# Changes to a minibinder against a Lysinibacillus head decoration protein

Target, the Lysinibacillus head decoration protein: MPITNYPDYMQPAGKAGQLSSYQDYTADTYAVEATVPFGAAVQLNDTGTAIKPIATGGTVIGIALAQNIHDYVEKKDDQNYPVGEPAAIVKRGRIFVVAGGDVINGQAVKVDPATQKFTVDGSVEVKNAVFKANATADQLVEIEINLP

Starting minibinder: PLLAELARQLGESEEDARRAVRFSLRVLGYGMSRRDVRLFVEMLAEDPRAQRLAQAEYRAFKERGGARVSHKEVRRRFRYVRRAFRRHWRRNQ

Predicted starting complex, target first:
Amino acid sequence: MPITNYPDYMQPAGKAGQLSSYQDYTADTYAVEATVPFGAAVQLNDTGTAIKPIATGGTVIGIALAQNIHDYVEKKDDQNYPVGEPAAIVKRGRIFVVAGGDVINGQAVKVDPATQKFTVDGSVEVKNAVFKANATADQLVEIEINLP
Amino acid sequence: PLLAELARQLGESEEDARRAVRFSLRVLGYGMSRRDVRLFVEMLAEDPRAQRLAQAEYRAFKERGGARVSHKEVRRRFRYVRRAFRRHWRRNQ
């Protein structure tokens, strides 16, 4: 049902936070404390009641799922989840993110909180995650994640 | 127009109706086209049982202060909503 016609399925220009597979993912919804861009790594706030973009010293709990967030009666195309809205966060699956440097298929995933780009040498680890392709800086690259 | 009608039927402000629809779409809406979203909102406006289920999930989310809500659990509780949407979608092809 979600993929119902050829043009939607065959859009070749992916974006950060887009799933590479619709069939094998787990996601949860959280309230947003600070604006979360699609494809960003996120952490819980201090009380565990909302999420915000990952910061140095934080623990990544998932990746923000890119969605079409405009509805039929109100068009929006902001590429982020603003404060006060529910955000869909992928916990397990294969998802595209922006590479922050050279990465090679099979390498462990880290993220740079300042840029929200995914690297082999960033300051924050994404546990149980691996790059699934080779890429260079600013390219979209698939990662596979399995976060609790 | 559709949100105003839905809000009136639910006894909610338009803002709260919009938020309830957005919550349901966060859980069910990945991969939906713009037309699919329109059909989903139309189905909610026409189906009081689907409306009540969507409202209940959104109210539970608000009551918990926005804490984590599992998509898997909500999709199970939304089995009727998903079937109602599929019926509406098919009738509008």
């Amino acid at each position: 049902m979600p993929i119902t016609n050829y043009p939607d399925y065959m859009q070749p220009a992916g974006k950060a936070g887009q799933l590479s597979s619709y069939q094998d993912y787990t996601a949860d919804t959280y309230a947003v404390e600070a604006t979360v861009p699609f494809g960003a790594a996120v952490q819980l706030n201090d009380t565990g009641t909302a999420i915000k973009p990952i910061a140095t010293g934080g623990t990544v709990i998932g990746i923000a799922l890119a969605q079409n967030i405009h509805d039929y009666v109100e068009k929006k195309d902001d590429q982020n989840y603003p404060v006060g809205e529910p955000a869909a966060i992928v916990k397990r699956g294969r998802i595209f993110v922006v590479a922050g440097g050279d990465v090679i298929n099979g390498q462990a995933v880290k993220v740079d909180p300042a840029t929200q780009k995914f690297t082999v040498d960033g300051s924050v680890e994404v546990k149980n995650a691996v790059f699934k392709a080779n890429a260079t800086a600013d390219q979209l690259v698939e990662i596979e994640i399995n976060l609790p | 127009p559709l949100l105003a009608e839905l809000a009136r039927q639910l006894g909610e402000s338009e803002e709260d109706a919009r938020r309830a629809v957005r919550f349901s779409l966060r859980v069910l809406g990945y991969g939906m086209s713009r037309r699919d979203v329109r059909l989903f909102v139309e189905m909610l406006a026409e189906d009081p049982r689907a409306q009540r289920l969507a409202q209940a999930e959104y109210r539970a989310f608000k009551e918990r202060g926005g804490a984590r809500v599992s998509h898997k659990e909500v999709r199970r509780r939304f089995r009727y909503v998903r079937r109602a949407f599929r019926r509406h979608w098919r009738r509008n092809q």

All structures and binding effects described here were predicted by computation, not measured in a laboratory.

Variant 1. Predicted binding after p.Arg22His/p.Leu28Phe/p.Asn92His was better than that of the starting design. In the binder's second helix, Arg22 had formed a salt bridge with target Glu85. His22 hydrogen-bonded to Glu85 and the Tyr72 backbone, and packed against Asp71, Tyr72 and Pro86. Binder Arg18 and Arg19 now paired with Glu85. Positions 28 and 92 made no lasting target contact, so the compact, polar ring was a plausible but unproven source of the gain. All three changes were kept.

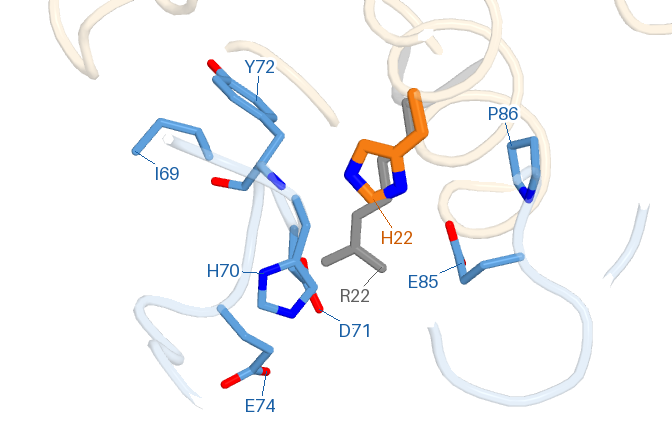
Binder p.Arg22His near target Asp71, Tyr72, Glu85 and Pro86, with the old side chain gray, the new one orange and the target's residues blue. Each close-up shows one of several predicted models, with close polar atoms joined by dashes; the discussion ignores those that don't recur across predictions.

Variant 2. For p.Arg34Pro, the prediction was greatly reduced binding. Arg34, in the binder's third helix, had rested against target Ile69 and Lys75, whereas proline only grazed Asn68 and Asp71. Proline lacks both arginine's reach and a backbone NH, so it may have cost packing and disturbed the helix.

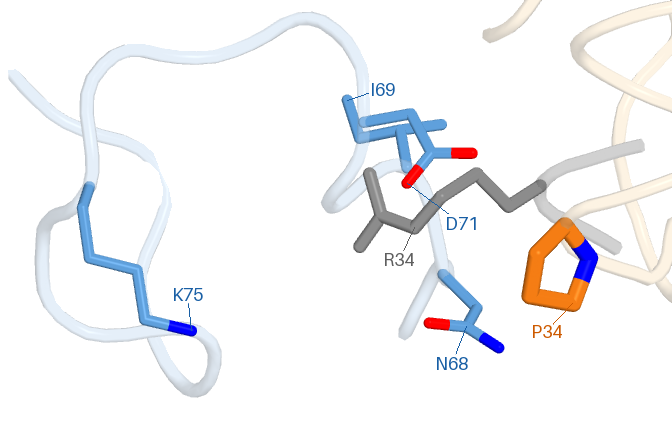
Binder p.Arg34Pro with target Asn68, Ile69, Asp71 and Lys75.

Variant 3. For the binder carrying p.Arg18Lys/p.Arg34Tyr/p.Gly66Tyr, modelled association was disfavored relative to the best design so far. Lys18 paired with target Glu74, giving up arginine's contacts with Val73 and Glu85. Tyr34 moved onto target His70. In a binder loop, Tyr66 packed against target Ala31 and Thr49 but lost glycine's backbone hydrogen bond to Ala31. The new contacts apparently did not repay the old ones.

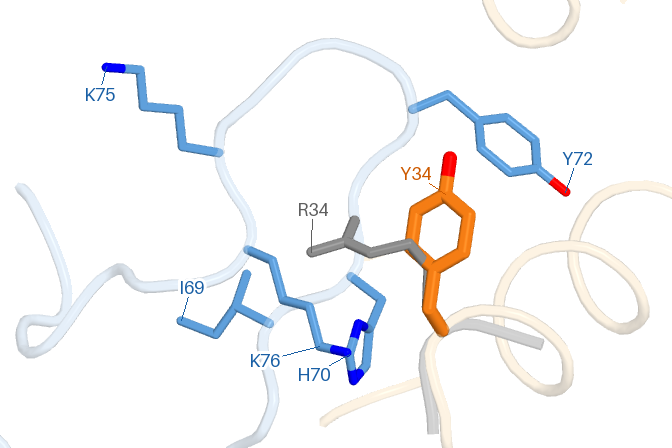
Binder p.Arg34Tyr with target Ile69, His70 and Lys75.

Variant 4. Our calculations indicated that p.Val27Gln/p.Phe61Ser/p.Arg75Lys strongly disfavored complex formation. No reliable bound arrangement emerged, leaving only the old contacts to interpret. Phe61, in the binder's fourth helix, had covered target Thr29, Tyr30, Ala31 and Pro86, a patch that small, polar serine could hardly fill. Binder Arg75 had hydrogen-bonded to target Tyr25, while Val27 had no stable target contact. Losing the ring was a likely, though unisolated, cause.

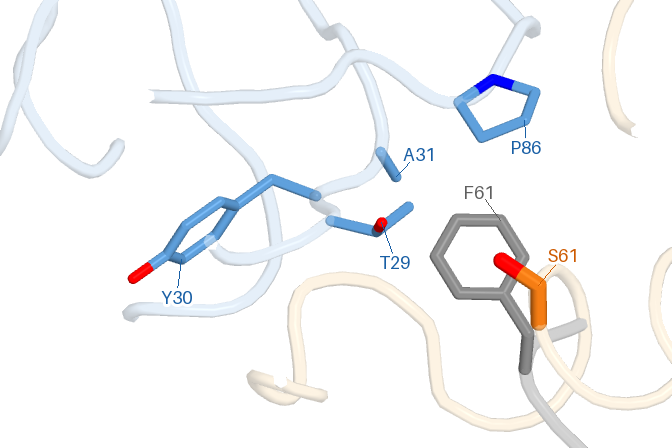
Binder p.Phe61Ser with target Thr29, Tyr30, Ala31 and Pro86.

Variant 5. After p.Arg26Tyr, computed binding was worse than that of the best design so far. From the binder's second helix, Arg26 had packed against target Gln67, His70, Tyr81 and Pro86 through Ala88. Tyrosine preserved most of this packing and the hydrogen bond to the Pro86 backbone, but lost the bond to the His70 backbone and a salt bridge with Glu85. The site seemed to need arginine's polar tip as well as its bulk.

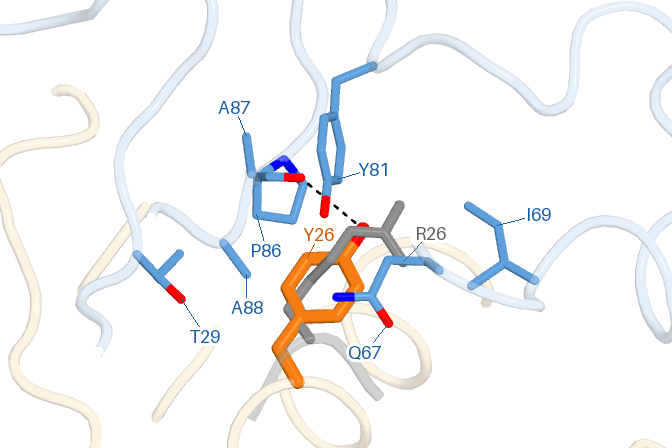
Binder p.Arg26Tyr with target Gln67, Tyr81, Pro86, Ala87 and Ala88.

Variant 6. The change p.Arg68Gly was predicted to enhance binding. In a binder loop, Arg68 had packed against target Asp28 and Tyr30 and formed a salt bridge with Asp28. Glycine merely brushed Thr29 and Tyr30. Elsewhere, binder Tyr30 gained a hydrogen bond to the target's Leu19 backbone, while bonds to target Asn68 were lost. The contacts did not readily explain the gain; perhaps a smaller residue let the loop settle more easily. The change was carried forward.

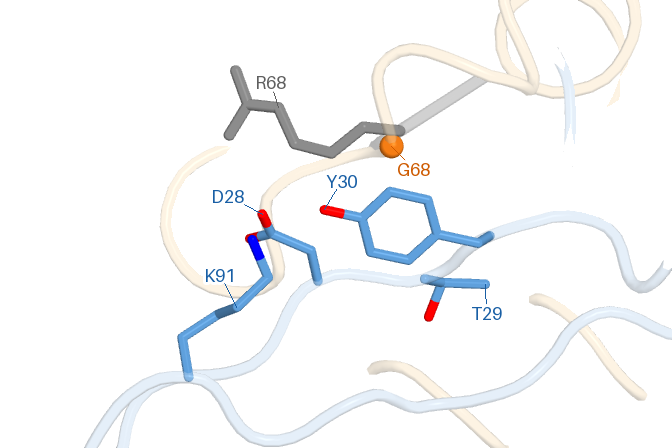
Binder p.Arg68Gly with target Asp28, Thr29 and Tyr30.

Variant 7. With p.Ser70Trp, modelled association was strongly disfavored relative to the best design so far. Ser70, in the same binder loop, had lightly touched target Ala27 and Asp28. Tryptophan lay against Thr26 instead, and binder Tyr30 lost its bond to target Leu19. Because both neighbors of position 70 bonded backbone to backbone with a target strand, a bulky ring may have strained a close fit.

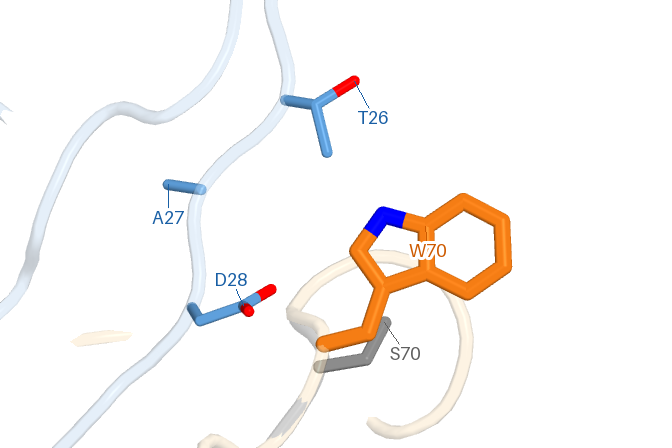
Binder p.Ser70Trp with target Thr26, Ala27 and Asp28.

Variant 8. The calculations showed p.Arg18Leu/p.Arg34Met/p.Gly66Phe strongly disfavoring complex formation. Leu18 lost arginine's packing against target Val73 and its salt bridge with Glu85. Met34 packed against target Asn68, Asp71 and Tyr72, more than Arg34 had in the preceding best design, while Phe66 only skimmed target Thr49. Added hydrophobicity apparently could not replace the charge pairing, although the three effects were not separated.

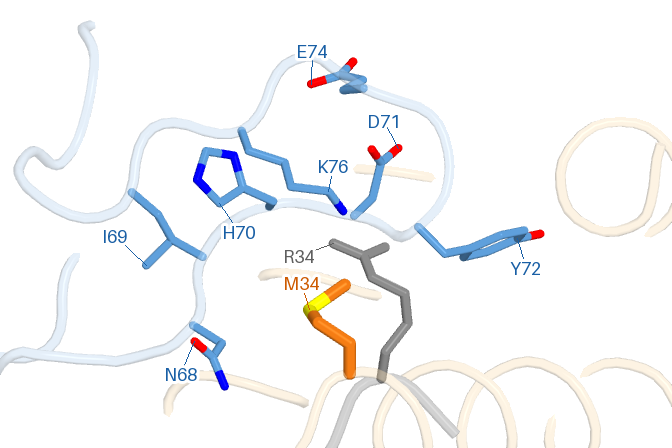
Binder p.Arg34Met with target Asn68, Asp71 and Tyr72.

Variant 9. Predicted binding after p.Tyr30Leu/p.Val69His/p.His71Ile was far worse than that of the best design so far. Binder Tyr30, a loop residue, had packed against target Leu19, Tyr22 and Leu65 and hydrogen-bonded to the Leu19 backbone. Leucine reached only Tyr6 and Tyr22. Positions 69 and 71 retained their backbone pairing with the target strand, but Ile71 lost histidine's hydrogen bond to target Thr29. Removing these hydrogen-bonding rings plausibly outweighed isoleucine's extra packing.

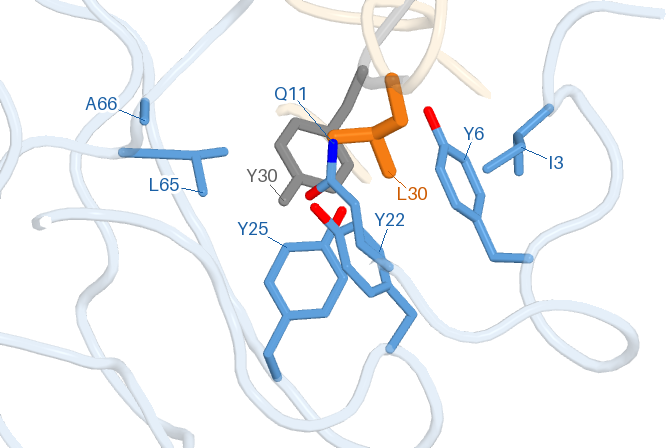
Binder p.Tyr30Leu with target Tyr6, Tyr22 and Leu65.

Variant 10. For p.Leu2Thr/p.His22Arg/p.Gly68Arg, the computed result was much weaker binding. Thr2 lost a faint contact with target Tyr72. Arg22 regained its salt bridge with target Glu85, but abandoned Tyr72 and Pro86 and sat near the like-charged Lys75. Arg68 again paired with target Asp28. Consistent with variants 1 and 6, restoring these salt bridges did not appear to help.

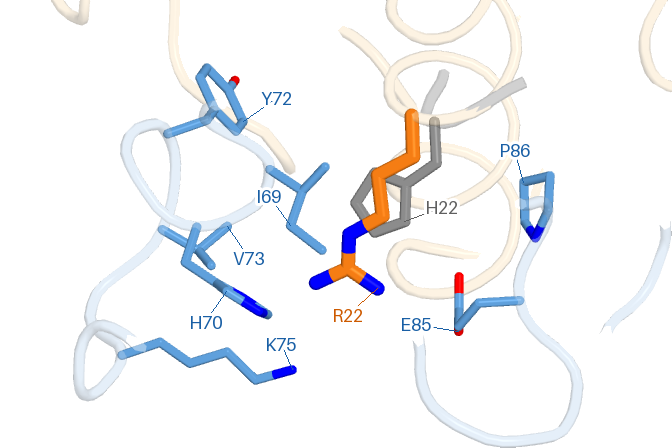
Binder p.His22Arg with target Tyr72, Lys75, Glu85 and Pro86.

Variant 11. For the binder carrying p.His22Phe, predicted association was less favorable than for the best design so far. Phenylalanine packed against target Val73 and Glu85, but could not make histidine's hydrogen bonds to Glu85 and the Tyr72 backbone. Binder Arg19 also lost its salt bridge with Glu85. This single change suggested that the ring's nitrogens mattered beyond its flat shape.

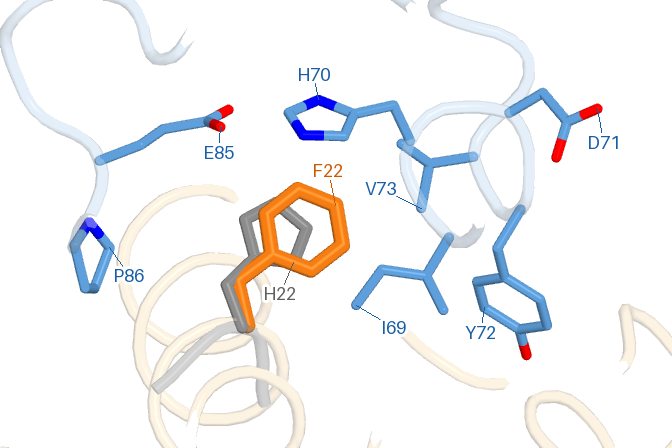
Binder p.His22Phe with target Tyr72, Val73, Glu85 and Pro86.

Variant 12. Our calculations indicated that p.Ala20Leu/p.Gly68Ala/p.Phe78Ala favored complex formation. Ala68 packed against target Asp28 and Tyr30, recovering contact without arginine's length or charge. Binder Gly31 regained a hydrogen bond to target Asn68, although binder Arg26 lost its salt bridge with Glu85. Positions 20 and 78 had no persistent target contacts but might have affected the binder's fold, so Ala68 could not take sole credit. All three changes were retained.

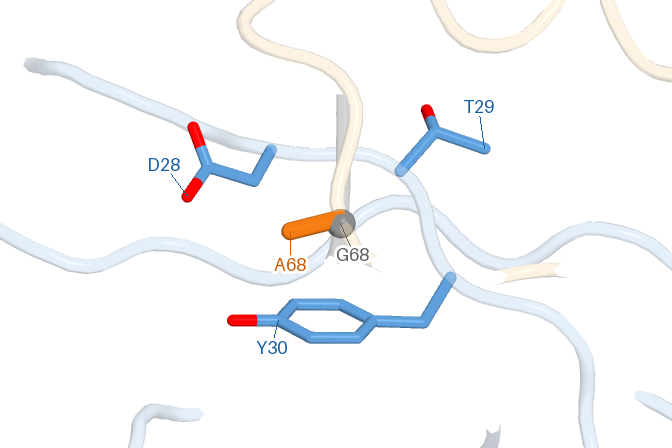
Binder p.Gly68Ala with target Asp28, Thr29 and Tyr30.

Variant 13. After p.Arg34Leu/p.Ser70Gln/p.His71Lys, modelled binding was far poorer than that of the best design so far. The complex could not be placed with confidence. Binder Arg34 had lain against target Ile69, and Ser70 beside the target strand. His71, in the binder's fifth helix, had packed against target Ala27, Asp28 and Ala88 and hydrogen-bonded to Thr29. Flexible lysine may have fitted that niche poorly, but any of the changes could have contributed.

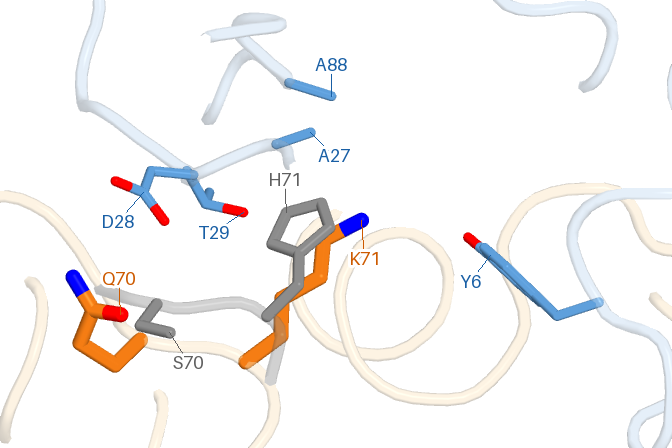
Binder p.His71Lys/p.Ser70Gln with target Ala27, Asp28, Thr29 and Ala88.

Variant 14. The combination p.Arg18His/p.Val69Ser/p.Arg75Val was predicted to reduce binding sharply. His18 only grazed target Tyr72, Val73 and Glu85, losing the salt bridge. Ser69 kept the backbone bond to target Thr29, but Val75 lost arginine's hydrogen bond to target Tyr25. Binder His22 and Arg26 also lost bonds to the target backbone. The shorter residues at 18 and 75 probably could not reach their partners well.

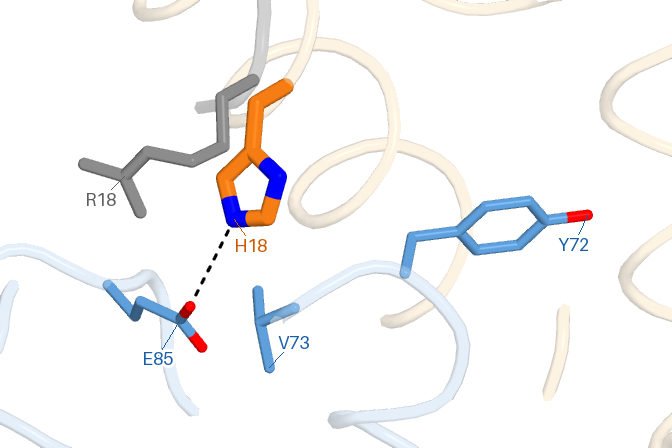
Binder p.Arg18His with target Tyr72, Val73 and Glu85.

Variant 15. With p.Arg19His/p.Arg34Thr/p.Arg75Met, computed association was disfavored relative to the best design so far. His19 gained a hydrogen bond to target Glu85, which Arg19 had only brushed. Thr34 exchanged packing against target Ile69 for a hydrogen bond to Asn68, and Met75 lost the bond to target Tyr25. Binder His22 also lost its hold on target Tyr72. These losses seemed to outweigh the new bonds.

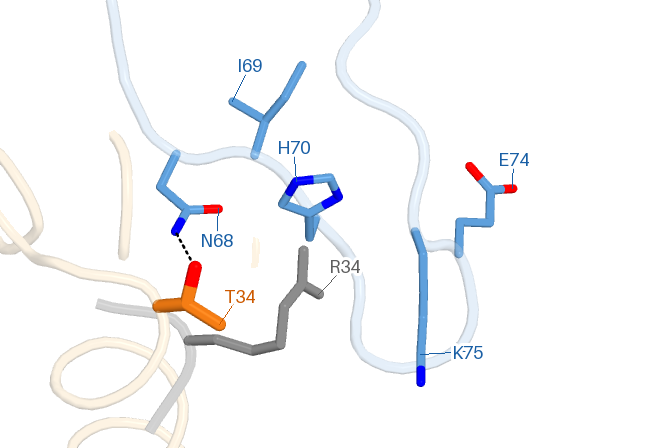
Binder p.Arg34Thr with target Asn68 and Ile69.

Variant 16. According to the calculations, p.Arg34Asp disfavored complex formation. Like threonine, aspartate hydrogen-bonded to target Asn68 and gave up Ile69. Binder Val21 lost contact with target Tyr72, and His22 lost its bond to that residue's backbone. A short, acidic side chain may have shifted how the binder sat against this target loop.

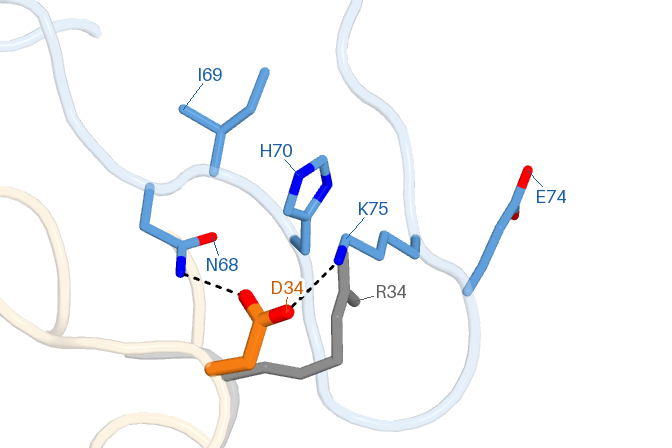
Binder p.Arg34Asp with target Asn68 and Ile69.

The best design overall was variant 12, carrying p.Ala20Leu/p.Arg22His/p.Leu28Phe/p.Arg68Ala/p.Phe78Ala/p.Asn92His. It had a confidently modelled interface and was predicted to bind far better than the starting design.

Final minibinder: PLLAELARQLGESEEDARRLVHFSLRVFGYGMSRRDVRLFVEMLAEDPRAQRLAQAEYRAFKERGGAAVSHKEVRRRARYVRRAFRRHWRRHQ

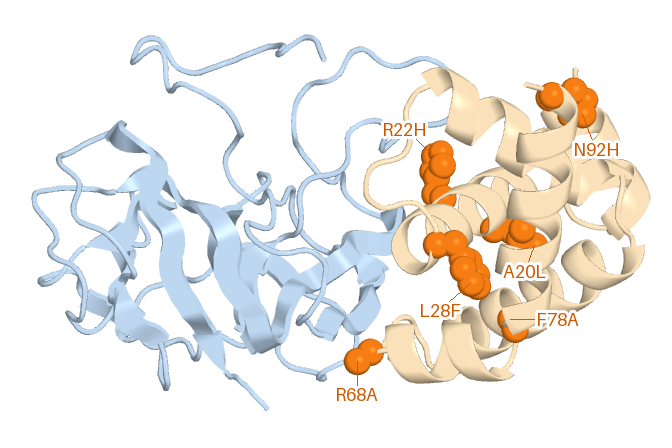
The whole final complex, with the target pale blue, the binder pale orange and side chains that differ from the start as orange spheres.

Around the target's Gln67 to Val73 loop and Glu85 to Ala88 strand, the predictions favored binder side chains that both packed and made polar bonds: histidine at 22 and arginine at 18 and 26. Arginine also remained preferred at 34, beside target Ile69, although its contacts varied and only Pro and Asp were tried there alone.

Along the target's Ala27 to Ala31 strand, the predictions favored backbone pairing through binder Gly66, Val69 and His71, with small residues at 68 and 70. They also supported keeping binder Phe61 over target Thr29 and Pro86, binder Tyr30 against target Leu19, Tyr22 and Leu65, and binder Arg75 beside target Tyr25, though these were changed only in combinations. The models argued against bulk in the strand-pairing loop, proline at 34, replacing hydrogen-bonding side chains with purely nonpolar ones, and assuming that a salt bridge must help.